Interviewer: The target is a cytoplasmic protein with this sequence: MKKVALFVFNGDPVCFIHVLLNGLDLQAKGMAGRIIVEGAATALLPKLADQGNPLHKLWEKAKSQGIVDGVCKGCAHKMGTADEAVKQGLSLLDDMSGHPSMSAYMEAGFEVISF

The starting antibody Fv, numbered sequentially along each chain, is: VH: EVQLVESGGGLVQPGGSLRLSCAASGFNLKDYSMNWVRQAPGKGLEWVSWIWWDESLPYYADSVKGRFTISRDNAKNSLSLQMNSLRDEDTAVYYCARNPTKYSPRDIGVWGQGTTVTVSS VL: DIQMTQSPSSVSASVGDRVTITCRASQGILKNVAWYQQKPGKAPKFLIYAASKLASGVPSRFSGSGSGTDFTLTISSLQPEDFATYYCLQNFLFPWTFGGGTKVEIK

Designer: All structures and effects on binding here are computed, not measured.

Interviewer: The first candidate is L:F92N, where L: marks the light chain, H: the heavy chain, and no prefix the target. In CDR-L3, L:F92 rests against Y105 and hydrogen-bonds to R34 through its own backbone. Claim: this variant is a better predicted binder than the start. Agree or disagree?

Designer: Disagree; it is predicted to bind far worse, so the start remains the incumbent, our best design so far. No reliable pose emerges. A small polar amide probably cannot replace a phenyl ring against a tyrosine.

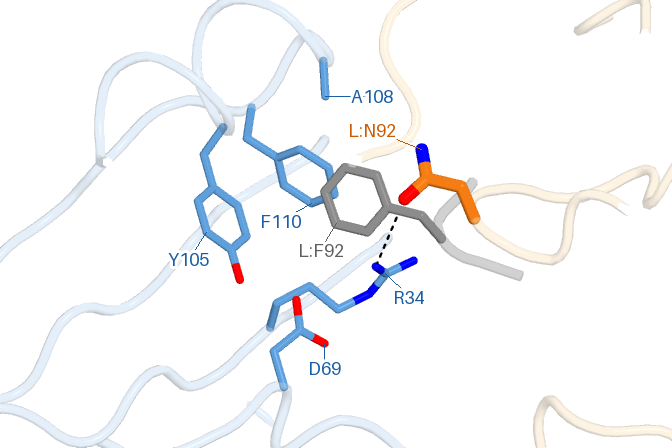
L:F92N, with the old side chain gray, the new one orange, and target residues including R34, Y105 and F110 blue. The close-ups each come from a single predicted structure, whose polar contacts are dashed; only those that persist from model to model count as bonds in the text.

Interviewer: In CDR-H3, H:P105 lies against S64, Q65 and G66. In CDR-L1, L:K31 hydrogen-bonds to the backbone of target L92. Does H:P105E/L:K31A lose affinity?

Designer: Yes, predicted affinity falls sharply, and the binder cannot be placed with confidence. Glutamate may bring an unwelcome charge into a close fit, while alanine cannot make the lysine's bond. Either could be responsible.

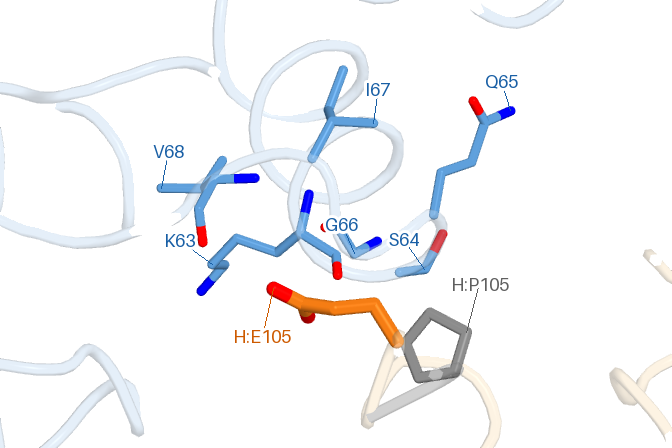
H:P105E laid onto the earlier design's pose, near S64, Q65 and G66.

Interviewer: Also in CDR-H3, H:Y103 hydrogen-bonds to E60 and leans on E60, K63 and S64, while H:S104 has no consistent partner. How would a binder carrying H:Y103F/H:S104K fare?

Designer: Better, by prediction, and it becomes the incumbent. Phenylalanine stays against E60 and K63 without the hydrogen bond, and the lysine just grazes G89. The hydroxyl seems dispensable, though neither swap can take the credit alone.

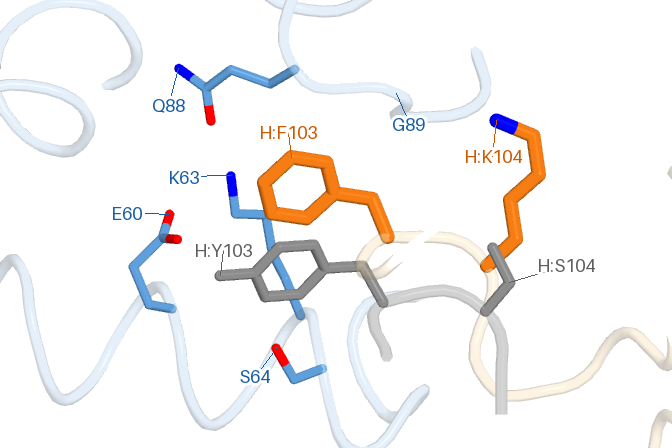
H:Y103F/H:S104K with E60, K63, S64, Q88 and G89.

Interviewer: H:R106 in CDR-H3 forms a salt bridge with D69 and a hydrogen bond to the G66 backbone, but sits near the similarly charged R34. L:L93 in CDR-L3 touches F110. Does H:R106H/L:L93Q make the association less stable?

Designer: Yes, much less stable in the prediction, with no dependable pose. Shorter, mostly neutral histidine is unlikely to keep the salt bridge, and glutamine is a more polar neighbour for F110. Their effects cannot be separated here.

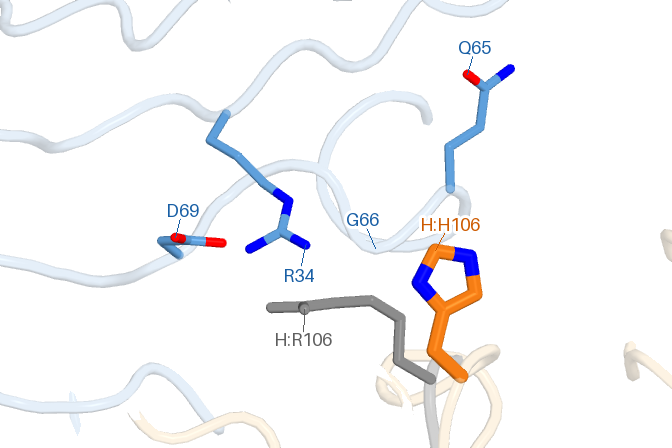
H:R106H with R34, Q65, G66 and D69.

Interviewer: H:Y59 in CDR-H2 brushes target Q27 and M31, and H:G109 in CDR-H3 makes no lasting contact. Predict the effect of H:Y59H/H:G109A on complex formation.

Designer: It is predicted to be favoured, and both swaps carry forward. Histidine only skims M1, and alanine finds no regular partner, so the contacts do not explain the gain.

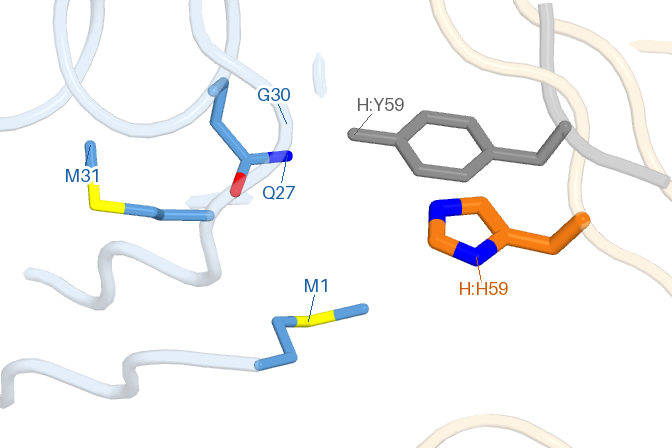
H:Y59H with target M1, Q27, G30 and M31.

Interviewer: H:T101 in CDR-H3 has no persistent contact with the target. Quick check on H:T101G: gain, loss, or wash?

Designer: A predicted gain, giving a new incumbent. Glycine does not engage the target either, but in CDR-H2, H:W52 gains hydrogen bonds to S64, including its backbone, and H:L57 meets Q65. Removing a branched side chain may let the loops settle differently.

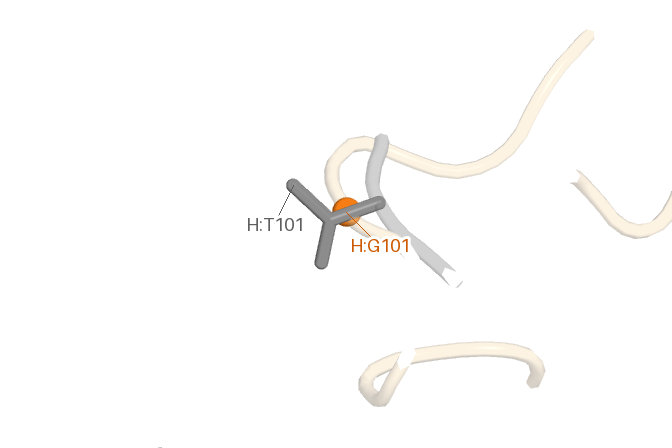
H:T101G, with no target residue close enough to be drawn.

Interviewer: L:F92 now touches Y105 and F110 and retains its backbone bond to R34. Claim: L:F92L is a better predicted binder than the incumbent. Agree or disagree?

Designer: Disagree; it is predicted to bind worse. Leucine keeps the R34 bond and F110 but loses Y105, and H:W52 loses a hydrogen bond to S64. Hydrophobicity apparently does only part of the job, with the broader ring needed to span these aromatic residues.

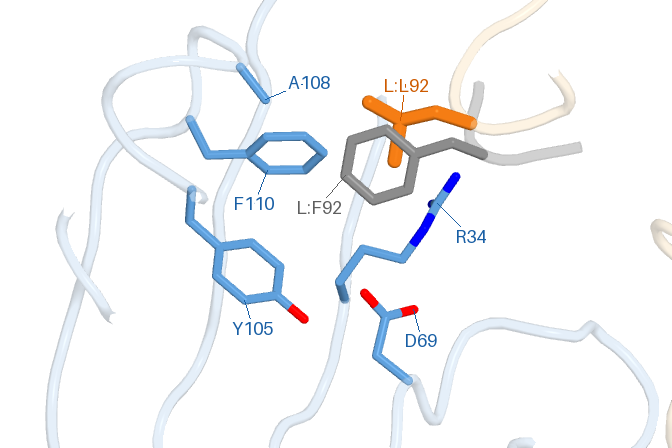
L:F92L with R34, Y105, A108 and F110.

Interviewer: The next candidate is H:P105N/L:F92S. The proline fits against S64, Q65 and G66, while the phenylalanine engages R34, Y105 and F110. Does this variant lose affinity?

Designer: Yes, the predicted loss is large, and there is no trustworthy pose to inspect. Serine plausibly shares the weakness of asparagine at L:92, being small and polar, but replacing the proline may also contribute.

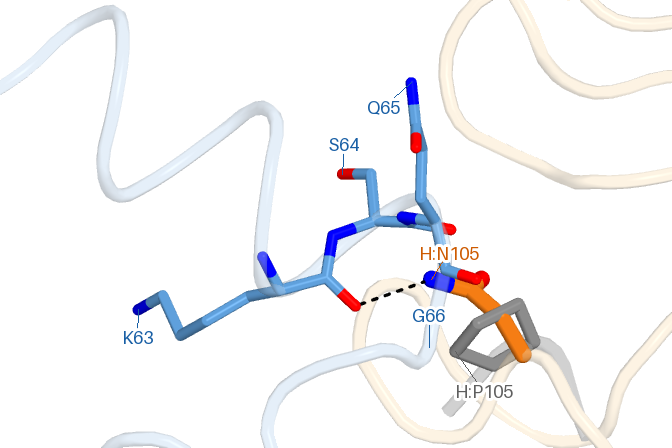
H:P105N with K63, S64, Q65 and G66.

Interviewer: H:L57 rests on Q65, and L:F92 still spans Y105 and F110 while bonding to R34. Were the binder to carry H:L57S/L:F92Q, how would it fare?

Designer: Likely far worse than the incumbent. Serine lets go of Q65, and glutamine retains only the backbone bond to R34. Although L:L30 picks up A108 and L:L93 trades F110 for M1, H:W52 loses its hydrogen bonds to S64. I infer that the R34 bond cannot compensate for lost nonpolar contact.

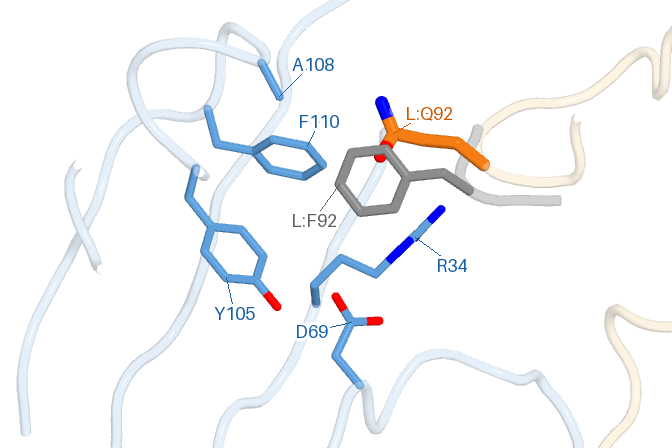
L:F92Q with R34, Y105, A108 and F110.

Interviewer: L:L30 in CDR-L1 sits against A104 and Y105, and L:L93 against K3 and F110. Does L:L30M/L:L93Q destabilise the association?

Designer: Yes, the modelled association is far less stable. Methionine touches D95 and Y105, while glutamine hydrogen-bonds to K3 but leaves F110. H:W52 also drops a bond to S64. A new polar contact, which must compete with water, may be poor payment for uncovering F110, though neither swap is isolated.

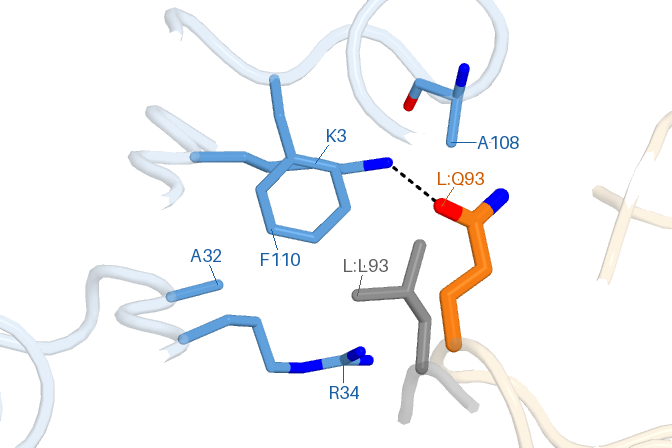
L:L93Q with K3, A32, R34, A108 and F110.

Interviewer: H:P105 covers S64 through G66, and L:Q27 in CDR-L1 hydrogen-bonds to the A108 backbone. What do you predict for complex formation with H:P105N/L:Q27I?

Designer: It is predicted to be strongly disfavoured. Asparagine touches S64 and bonds to its backbone but gives up Q65 and G66, and H:L57 leaves Q65 too. Isoleucine, whose side chain cannot hydrogen-bond, merely grazes A108. Losing the proline's compact shape, the glutamine's bond, or both could account for this.

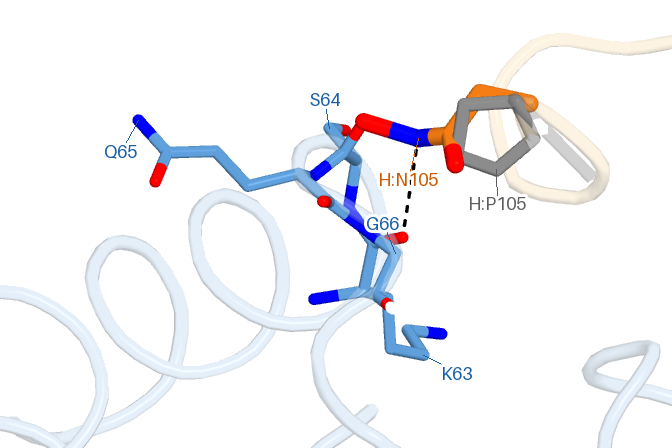
H:P105N beside the target stretch from K63 to G66.

Interviewer: L:L30I changes only the leucine lying against A104 and Y105. Gain, loss, or wash?

Designer: A predicted wash, so the incumbent keeps leucine. Isoleucine reaches the same residues, suggesting that different branching is tolerated when size and hydrophobicity are preserved.

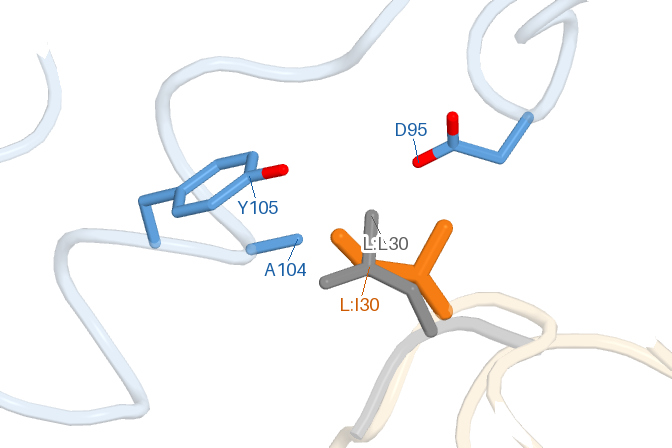
L:L30I with D95, A104 and Y105.

Interviewer: H:W53 in CDR-H2 leans on S64, and H:P105 on S64, Q65 and G66. Claim: H:W53T/H:P105H improves predicted binding. Agree or disagree?

Designer: Disagree; computed binding is far worse. Threonine makes no sustained contact, and histidine holds only S64, touching it and bonding to its backbone. H:W52 loses K61 and its bonds to S64. As with asparagine at H:105, a new hydrogen bond seems a poor substitute for the proline's fit, although threonine may share the blame.

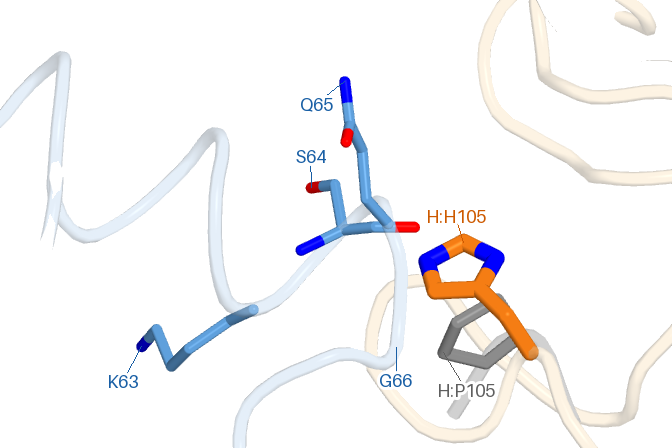
H:P105H with K63, S64, Q65 and G66.

Interviewer: Back to L:L30 and its contact with A104 and Y105. Does L:L30V lose affinity?

Designer: Yes, predicted affinity drops. Valine keeps Y105 but exchanges A104 for target L93. L:K53 in CDR-L2 gains a hydrogen bond to the backbone of target L90, while H:W52 loses K61 and its S64 bonds. The shorter side chain may shift the whole binder at the heavy chain's expense.

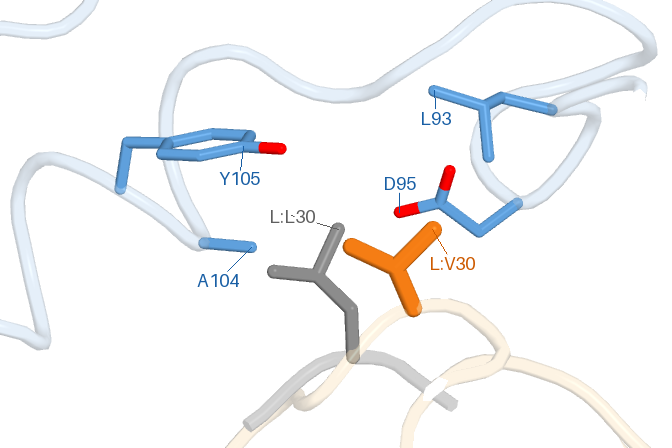
L:L30V with target L93, D95, A104 and Y105.

Interviewer: H:W53 rests on S64. Were the binder to carry H:W53L, how would it compare with the incumbent?

Designer: Likely better, and it takes over as incumbent. Leucine still rests on S64, so the contacts offer no clear explanation. Perhaps a smaller hydrophobic group is easier to accommodate while still reaching the target.

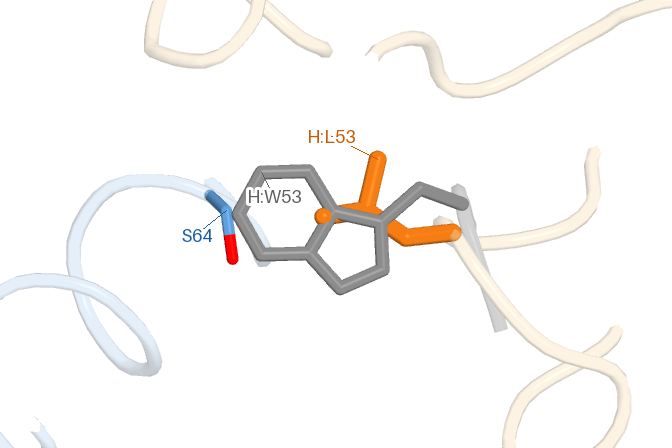
H:W53L beside S64.

Interviewer: H:W52 lies against K61 and Q65 and hydrogen-bonds to S64, which H:K102 in CDR-H3 only brushes. Does H:W52S/H:K102A make the association less stable?

Designer: Yes, it is expected to be less stable. Serine just skims S64 and Q65, and alanine has no steady partner. H:W50 meets Q65, H:S56 hydrogen-bonds to it, and H:R106 settles against G66. However, H:F103 loses E60 and S64, and H:P105 loses Q65. The rearrangement probably makes up only partly for the missing indole, though the lysine's role is not isolated.

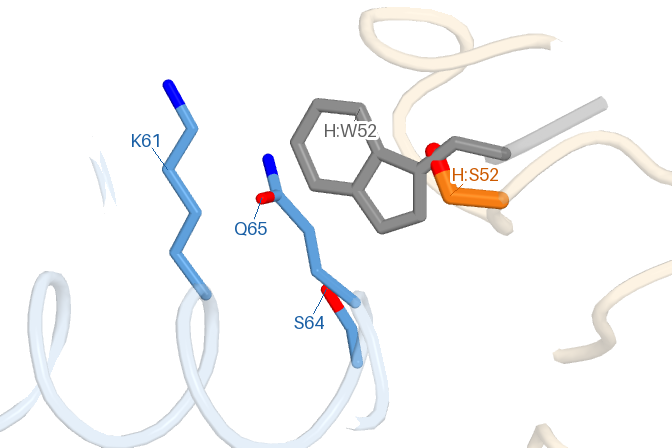
H:W52S with K61, S64 and Q65.

Interviewer: L:F92 now contacts Y105, A108 and F110, along with its backbone bond to R34. Its CDR-L3 neighbour L:F94 has no consistent contact. Predict the outcome of L:F92P/L:F94I.

Designer: Complex formation is predicted to be heavily disfavoured. Proline preserves the R34 bond but none of the ring's contacts, and isoleucine scarcely reaches M1. This fits the apparent need for a broad hydrophobic side chain at L:92, although either swap could also alter the loop's shape.

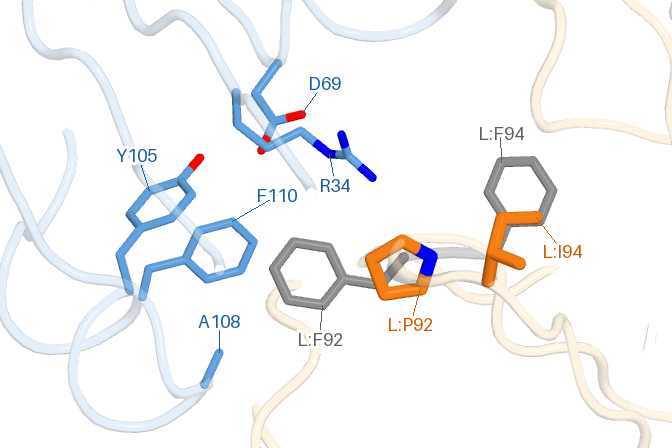
L:F92P/L:F94I with R34, Y105, A108 and F110.

Interviewer: Which design is best overall?

Designer: The one carrying H:W53L/H:Y59H/H:T101G/H:Y103F/H:S104K/H:G109A, with the light chain unchanged. It is predicted to bind far better than the start, and its modelled interface is confident.

Its sequence is: VH: EVQLVESGGGLVQPGGSLRLSCAASGFNLKDYSMNWVRQAPGKGLEWVSWIWLDESLPHYADSVKGRFTISRDNAKNSLSLQMNSLRDEDTAVYYCARNPGKFKPRDIAVWGQGTTVTVSS VL: DIQMTQSPSSVSASVGDRVTITCRASQGILKNVAWYQQKPGKAPKFLIYAASKLASGVPSRFSGSGSGTDFTLTISSLQPEDFATYYCLQNFLFPWTFGGGTKVEIK

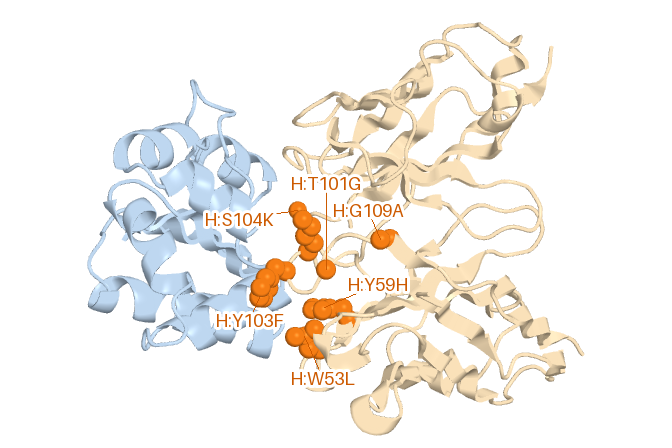
The whole final complex, with the target pale blue, the binder pale orange, and side chains that differ from the start as orange spheres.

Interviewer: So what does this target want from a binder?

Designer: The predictions favour covering two patches together. The light chain takes the largely hydrophobic surface of A104, Y105, A108 and F110. The clearest preference is for phenylalanine at L:92, where even leucine falls short. L:30 suits leucine or isoleucine over the shorter valine. Paired swaps suggest, less firmly, keeping L:L93 against K3 and F110, and L:Q27 bonded to the A108 backbone.

The heavy chain takes the stretch from E60 to D69. There the favoured design has a large hydrogen-bonding ring in H:W52, an aromatic ring in H:F103, compact H:P105 against S64 through G66, H:L57 on Q65, and positive H:R106 paired with D69. That evidence also comes from paired swaps. Single swaps support leucine over tryptophan at H:53 and glycine over threonine at H:101, so positions without direct contact deserve attention too.

The predictions argue against trading close nonpolar contact for polar side chains, even when a new hydrogen bond appears. They also favour checking the whole interface after each swap, since several poorer light-chain candidates loosen the hold of H:W52 on S64.